The surface that the antibody covered on this bacterial PilZ domain-containing protein was a set of β-strands and their connecting loops, where acidic and basic side chains lay interspersed with polar and hydrophobic ones. Every structure and outcome described here came from computational prediction, and none was measured.

Target sequence: MTTDDIDRRKKLRVDFKTTIFLKTDLSEIHIEGNSKDLSLKGMFIHTREETAIGTKCRIEVNLTGMTEPLSLHMQGKIVRKDLNGIAVEFDSMDLDSYTHLKNLVRYNTADPDDVQ

Starting antibody Fv: VH: QVQLQQSDAELVKPGASVKISCKASGYTFTDYAMHWAKQKPEQGLEWIGYIFPKIGFTKYNEKFKGKATLTADKSSSTAYMQLNSLTSEDSAVYFCKRVFPGHWGQGTTLTVSS VL: DIQMTQSPASLSVSVGETVTITCRASENVDNFLAWYQQKQGKSPQLLVYAASKLADGVPSRFSGSGSGTQYSLKINSLQSEDFGSYYCQHDLFSSQTFGGGTRLEIK

Co-folded model of the target and the binder:
């Protein structure tokens, strides 16, 4: 499967508020997030919570303000920490989550056909 | 140390509404989701939903959408559950609970009778 | 939703015996599974979290095990205070589902 490239210089242009639930065997994180930090391969979570790199986690992303409930469910692991938060790499998700995530990322991702 | 104190038992008529409270102490109320569960006599537990008080986000078991409304008052560290359009099927003990670690309120008995 | 099937529904045993209660999930819950004890007229109390980790203050005669879709709670050398109801519960994501419960009685 090929994922769309994420242009780091042109992070998401249309944002949706999210509520992020991240669960490990030892902790839960509930925080506000933004769809701009989300890709098909992973996401960045803005938290100061101390977590070890390599920790297995469950991620639920809820799109807020929608009339129809939309929750994305992913499995992954923590792959990086920096002073602004943690990066999670996804290793699986169900088909519904993948479909919705793909559409969301394509909506926000720079296309090779885009002209600046 | 963590303590969840629920409001007293309620006896109400069908069609009425009731609001059950859960006052939290011993931790930072806004840092944890507050969950609610229902237990009918001699039956198992049903998850109703939760509220994350810091931002007011709620999520409900589909069975309880329209029946239950979850709110929180951050200044008093109190979560609330309102149950609407009561019927005898709503007679149960209702618990608030926090995960990590798992702490439960003492339960609030609701009796709906004509 | 993930369904939790708990067995047996009830069990009559003598003090000193070893009991095992099982919980099957309809989908992989990846060890995000808890066990609770509930005495008559009381709130549930956490025994085990993350499938196998004992909550503070829980006697070592309790143990949790399992993975994927199959989980067990084992009570070695049953004591008189262990009688009551037991529930499993997954919390894989923010939603929760409880098993049907196991009533443990002395005989």
């Amino acid at each position: 499967m090929t994922t769309d490239d994420i242009d780091r210089r042109k992070k998401l242009r249309v944002d949706f508020k999210t509520t992020i639930f991240l669960k490990t065997d030892l902790s839960e994180i509930h925080i506000e997030g933004n769809s701009k930090d989300l890709s098909l391969k992973g996401m960045f979570i803005h938290t100061r919570e101390e977590t070890a790199i390599g920790t297995k986690c469950r991620i639920e992303v809820n799109l807020t303000g929608m009339t129809e409930p939309l929750s994305l469910h992913m499995q992954g692991k923590i792959v990086r920490k920096d002073l602004n938060g943690i990066a999670v790499e996804f290793d699986s998700m169900d088909l519904d989550s993948y479909t919705h995530l793909k559409n969301l990322v394509r909506y926000n991702t720079a296309d090779p056909d885009d002209v600046q | 140390q963590v303590q969840l104190q629920q409001s007293d038992a309620e006896l109400v008529k069908p069609g009425a509404s009731v609001k059950i409270s859960c006052k939290a102490s011993g931790y930072t109320f806004t840092d944890y989701a507050m969950h609610w569960a229902k237990q009918k006599p001699e039956q198992g537990l049903e998850w109703i939903g939760y509220i994350f008080p810091k931002i007011g986000f709620t999520k409900y078991n589909e069975k309880f959408k329209g029946k239950a409304t979850l709110t929180a008052d951050k200044s008093s560290s109190t979560a609330y559950m309102q149950l609407n359009s009561l019927t005898s099927e709503d007679s149960a003990v209702y618990f608030c609970k926090r995960v990590f670690p798992g702490h439960w309120g003492q339960g609030t008995t609701l009796t709906v009778s004509s | 939703d993930i369904q939790m099937t708990q067995s047996p529904a009830s069990l009559s045993v003598s003090v000193g015996e070893t009991v095992t209660i099982t919980c099957r999930a309809s989908e992989n819950v990846d060890n995000f599974l808890a066990w609770y004890q509930q005495k008559q007229g009381k709130s549930p109390q956490l025994l085990v979290y993350a499938a196998s980790k004992l909550a503070d203050g829980v006697p070592s005669r309790f143990s949790g095990s399992g993975s994927g879709t199959q989980y067990s709670l084992k009570i070695n050398s049953l004591q008189s205070e262990d009688f009551g109801s037991y529930y499993c519960q997954h919390d894989l994501f923010s939603s929760q589902t409880f098993g049907g419960g196991t009533r443990l009685e002395i005989k």

Numbering ran sequentially along each chain, not by an antibody scheme, and residues without a heavy-chain or light-chain label belong to the target. In the starting design, which served as the first reference, CDR-H2 lay against T19, H30 and N62, and CDR-H3 against K23 and L26 to E28. The light-chain loops gathered around K23, D25, R58 and E60.

The first variant, heavy-chain D31S/A33R with light-chain F32W, was superior by the score and became the reference. In CDR-H1, heavy-chain A33 had only grazed H30, whereas the arginine lay against F21 and formed salt bridges with E28 and E60, plausibly offsetting its closeness to the positive K23. In CDR-L1, the tryptophan kept contact with T24 and R58, exchanged K23 for D25, and hydrogen-bonded to Q75, as a phenyl ring cannot. Heavy-chain position 31 had no stable contact in either form. Elsewhere, heavy-chain Y50 engaged F21 and E60, while light-chain D30 released R58. No single replacement could be credited.

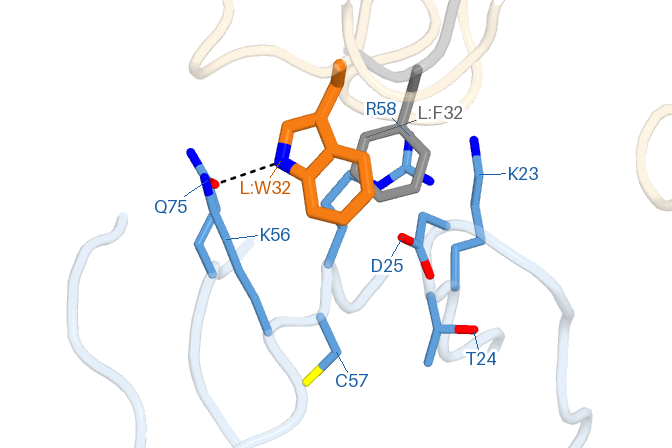
Light-chain F32W near T24, D25, R58 and Q75, with the old side chain gray, the new one orange and target residues blue. These views use one predicted model apiece and draw its polar contacts as dashes; some don't hold up in repeat predictions, and the text doesn't count them.

Heavy-chain F52T/I55F with light-chain D91T was far inferior by the score. In CDR-H2, heavy-chain F52 had covered F21 and H30, while heavy-chain I55 only brushed T19 and E32. In CDR-L3, light-chain D91 had paired with R58. The threonines removed an aromatic surface and a charge, both plausible costs, but the variant could not be placed reliably enough to read new contacts.

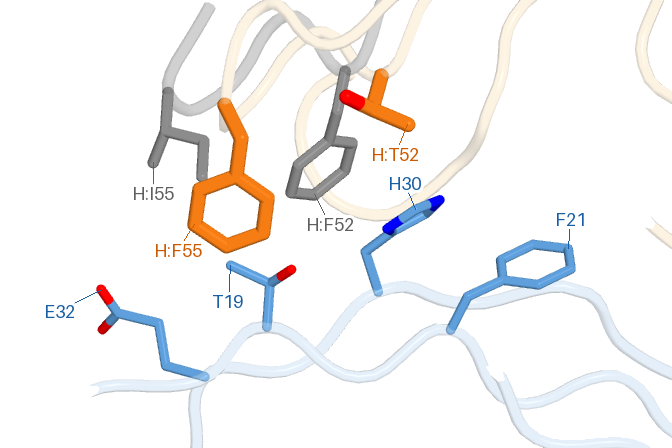
Heavy-chain I55F and F52T beside T19, F21, H30 and E32.

Also far inferior was heavy-chain F52S/F57L with light-chain W32Y. No dependable complex emerged, leaving only the old contacts as clues. Serine removed the ring facing F21 and H30, leucine replaced a ring lying on N62 and T64, and tyrosine may have been unable to reproduce the tryptophan's bond to Q75.

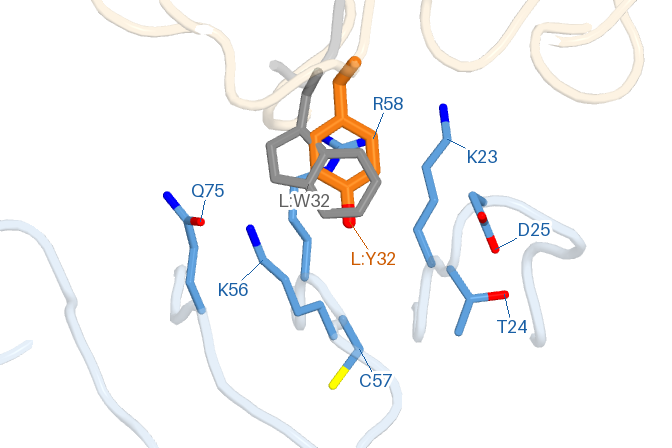
Light-chain W32Y among T24, D25, R58 and Q75.

Light-chain D91N/L92R/F93Y, all in CDR-L3, proved far inferior to the reference, and its placement was uncertain. Asparagine neutralized the partner of R58, and arginine put a positive charge where leucine had touched R58 and Q75, so attraction may have turned into repulsion. Tyrosine added a hydroxyl to a ring that had rested against R58 and H73 to Q75.

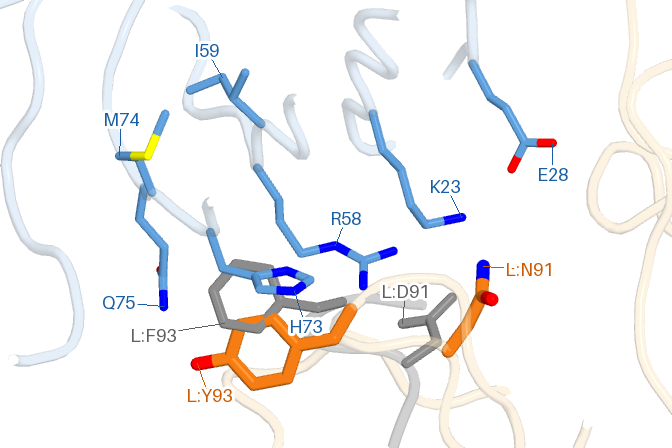
Light-chain F93Y and D91N with K23, R58, H73 and Q75.

Heavy-chain F57L with light-chain F93K/S94T was superior by the score and was carried forward. The CDR-H2 leucine kept N62 and traded T64 for T19 and F21, whose ring suits an aliphatic neighbor. In CDR-L3, lysine gave up much of the phenylalanine's packing but stayed against H73 and formed a salt bridge with the target's D94. Threonine hydrogen-bonded to E60 and H73, which serine had scarcely reached, perhaps because its branched side chain held the hydroxyl more firmly. Together these gains apparently outweighed a lost salt bridge between heavy-chain K59 and E60.

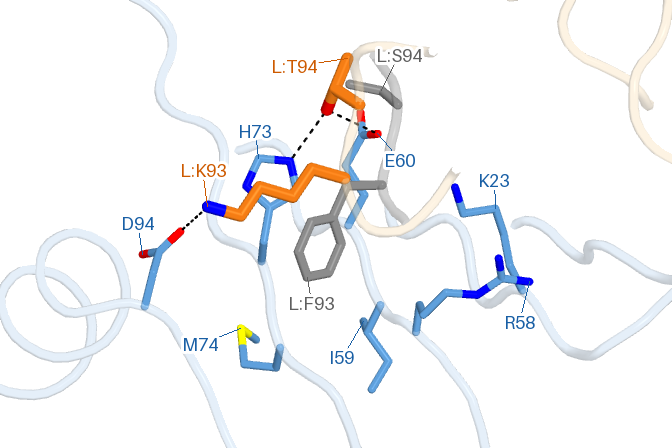
Light-chain F93K and S94T near the target's E60, H73 and D94.

The score placed heavy-chain F52Y/F100I with light-chain D91N as far inferior to this new reference. Tyrosine preserved the contacts with T19, F21 and H30, but the smaller isoleucine in CDR-H3 no longer reached E28. Asparagine lost the salt bridge to R58 and a backbone hydrogen bond to K23, and neighboring CDR-L3 residues loosened their hold on H73. New contacts, including one between light-chain D30 and K56, evidently did not compensate.

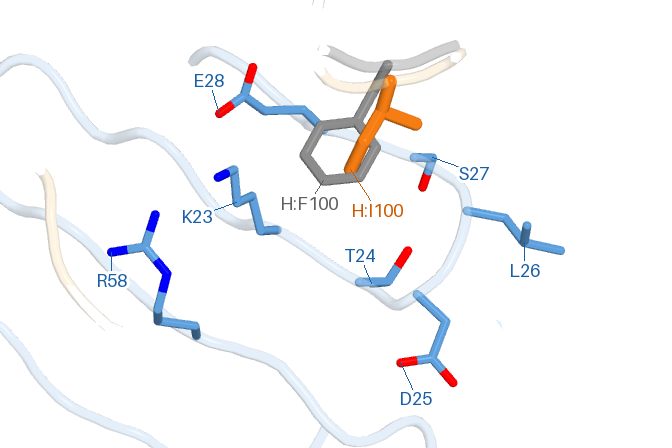
Heavy-chain F100I beside K23, L26, S27 and E28.

Heavy-chain R33H/L57A with light-chain K53H gave a far inferior variant, whose position on the target remained unresolved. Histidine, shorter and mostly neutral, was unlikely to maintain either the arginine's bridges to E28 and E60 or the CDR-L2 lysine's bridge to D25. Alanine offered little to fill the leucine's place against T19, F21 and N62.

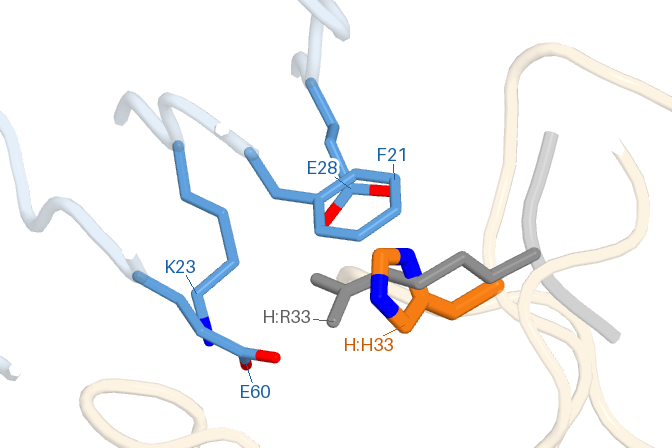
Heavy-chain R33H, with the variant laid onto the earlier design's pose, near F21, K23, E28 and E60.

Heavy-chain L57P with light-chain Y49I/L92A was likewise far inferior by the score. All three original residues had supplied packing: heavy-chain L57 around F21, light-chain Y49 from the framework against D25 and L26, and light-chain L92 against R58 and Q75. The replacements probably reduced that coverage, and proline may have strained CDR-H2, although there was no trustworthy arrangement in which to check.

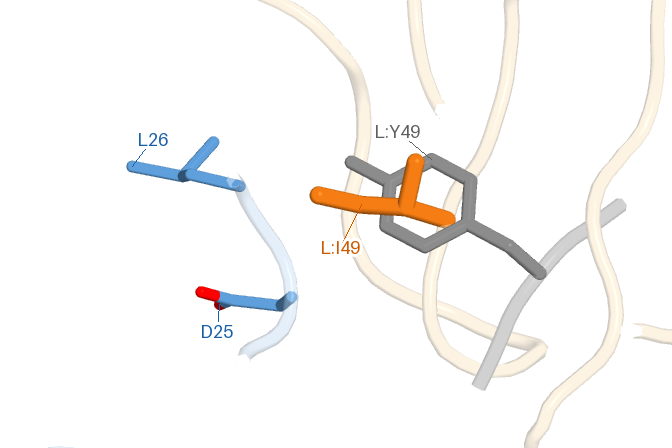
Light-chain Y49I next to D25 and L26.

With light-chain L92T/K93Y/T94N, the design was far inferior to the reference. The new threonine retained R58 but not Q75. Tyrosine lost the lysine's contacts with K23, H73 and the target's D94, and asparagine merely skimmed E60 where its predecessor had bonded to E60 and H73. CDR-L3 had largely disengaged, which probably explained the result.

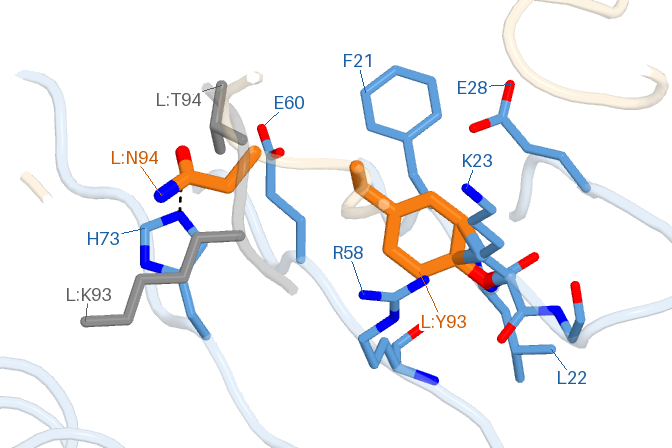
Light-chain K93Y and T94N, with the old binder laid onto the new pose, near K23, R58, E60 and H73.

Heavy-chain S31E with light-chain D30G/D91W came out far inferior by the score. Glutamate gained a hydrogen bond to H30, but glycine in CDR-L1 gave up one to Q75. Tryptophan kept a backbone bond to R58 while losing the aspartate's salt bridge and its bond to K23. Heavy-chain R33 now lay close to R58, suggesting a cluster of positive charges deprived of a counterion.

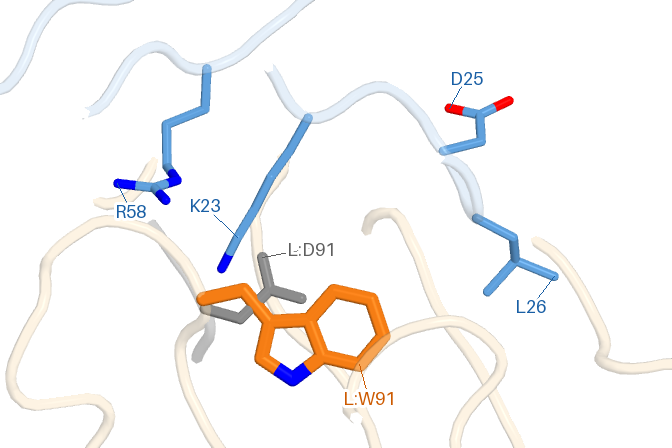
Light-chain D91W among K23, D25, L26 and R58.

Heavy-chain F100M with light-chain K53H/K93Y was inferior, though by a smaller margin. Methionine, like isoleucine before it, held K23, L26 and S27 but missed E28. Histidine hardly reached D25, and tyrosine kept K23 and H73 without pairing with the target's D94. Much of the packing survived, so the two lost salt bridges were a likely part of the cost.

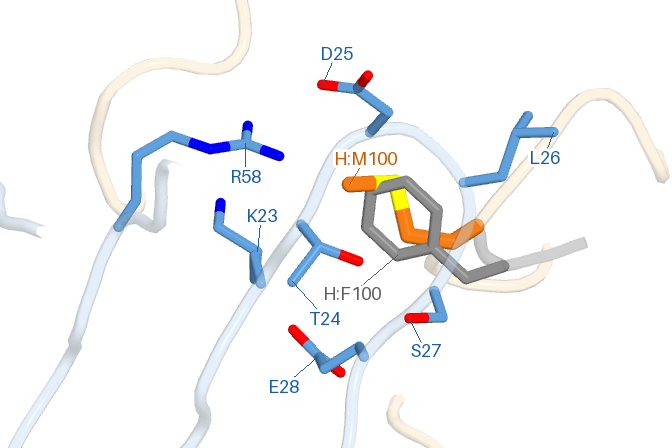
Heavy-chain F100M with K23, L26, S27 and E28.

Heavy-chain R33L/Y50T/F52L was far inferior by the score and yielded no credible docked structure. All three original side chains had touched F21, the arginine had paired with E28 and E60, and the tyrosine had hydrogen-bonded to E60. Removing two rings and a charge presumably dismantled both the nonpolar and the polar parts of this patch.

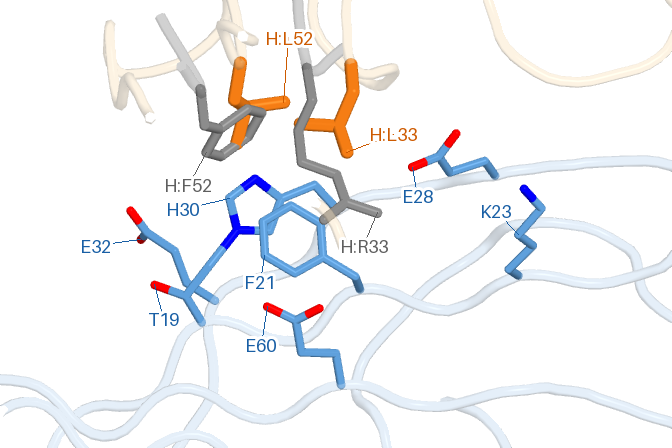
Heavy-chain R33L and F52L around F21, E28, H30 and E60.

Heavy-chain I55T/K59R with light-chain D30N was superior by the score and replaced the reference. In CDR-H2, lysine had bonded only to S71, whereas arginine, with its broad head and several hydrogen-bond donors, bonded to N62 and S71 and rested against P69. Heavy-chain Y50 also gained a bond to N62. Threonine made only glancing contact where isoleucine had touched T19, asparagine preserved the bond to Q75, and light-chain K93 lost its backbone bond to K23. The richer network around N62 was a plausible cause, although no variant isolated it.

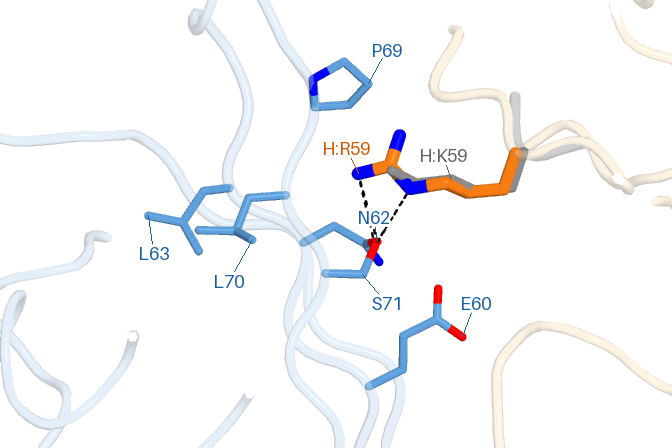
Heavy-chain K59R beside N62, P69 and S71.

Heavy-chain R59K/V99E with light-chain Q96Y was far inferior to that reference. The antibody adopted a different pose, in which the lysine paired with D113 in place of the arginine's contacts around N62. The CDR-H3 glutamate, replacing a valine with no stable partner, paired with R106, while light-chain position 96 in CDR-L3 remained out of contact. Lysine had suited the original pose earlier, so the other replacements were likelier causes of the shift, but the contacts did not show how.

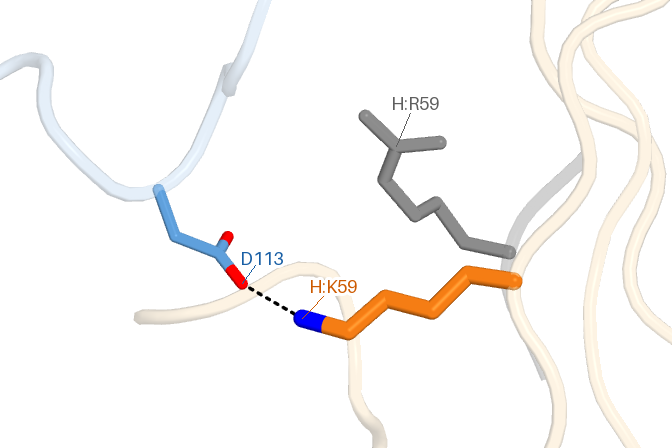
Heavy-chain R59K near D113, with the old binder laid onto the new pose.

For heavy-chain S31N with light-chain N30F/Y49D, the outcome was far inferior by the score. Asparagine lost the serine's backbone bond to H30, and phenylalanine touched Q75 without hydrogen-bonding to it. Aspartate exchanged the tyrosine's packing against D25 and L26 for a salt bridge with K23. Light-chain D91 also paired with K23, but the added ion pairs apparently could not make up for the losses.

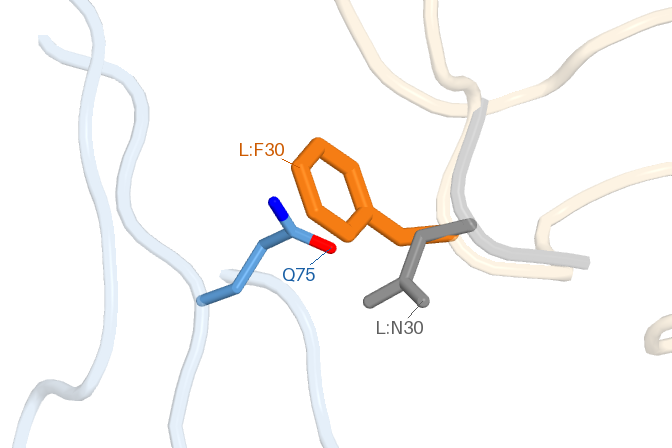
Light-chain N30F next to Q75.

The best design, far superior to the start by the score, carried heavy-chain D31S/A33R/I55T/F57L/K59R and light-chain D30N/F32W/F93K/S94T.

Final antibody Fv: VH: QVQLQQSDAELVKPGASVKISCKASGYTFTSYRMHWAKQKPEQGLEWIGYIFPKTGLTRYNEKFKGKATLTADKSSSTAYMQLNSLTSEDSAVYFCKRVFPGHWGQGTTLTVSS VL: DIQMTQSPASLSVSVGETVTITCRASENVNNWLAWYQQKQGKSPQLLVYAASKLADGVPSRFSGSGSGTQYSLKINSLQSEDFGSYYCQHDLKTSQTFGGGTRLEIK

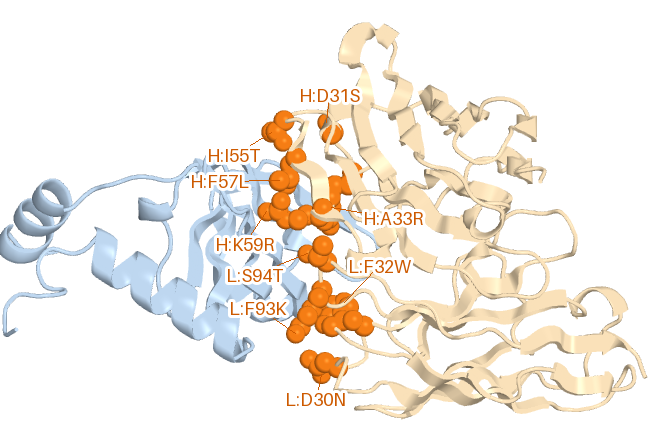
The whole final complex, with the target pale blue, the binder pale orange and side chains that differ from the start as orange spheres.

The predictions favored a binder that surrounded F21 with aromatic rings at heavy-chain positions 50 and 52, leucine at heavy-chain 57, and an arginine at heavy-chain 33 that also reached E28 and E60. They favored rings at heavy-chain 100 and light-chain 49 against the L26 loop, and tryptophan at light-chain 32 between T24, R58 and Q75. Charges were best matched locally, with light-chain D91 facing R58 and light-chain K53 and K93 facing the target's D25 and D94. Heavy-chain R59 and light-chain N30 and T94 supplied further hydrogen bonds.

Because replacements came in groups, each preference remained an inference. For predicted binding, the changes to avoid were shrinking the rings at heavy-chain 50, 52 and 100 or light-chain 32 and 49, neutralizing the matched charges, and gaining a new ion pair at the expense of packing against the L26 loop.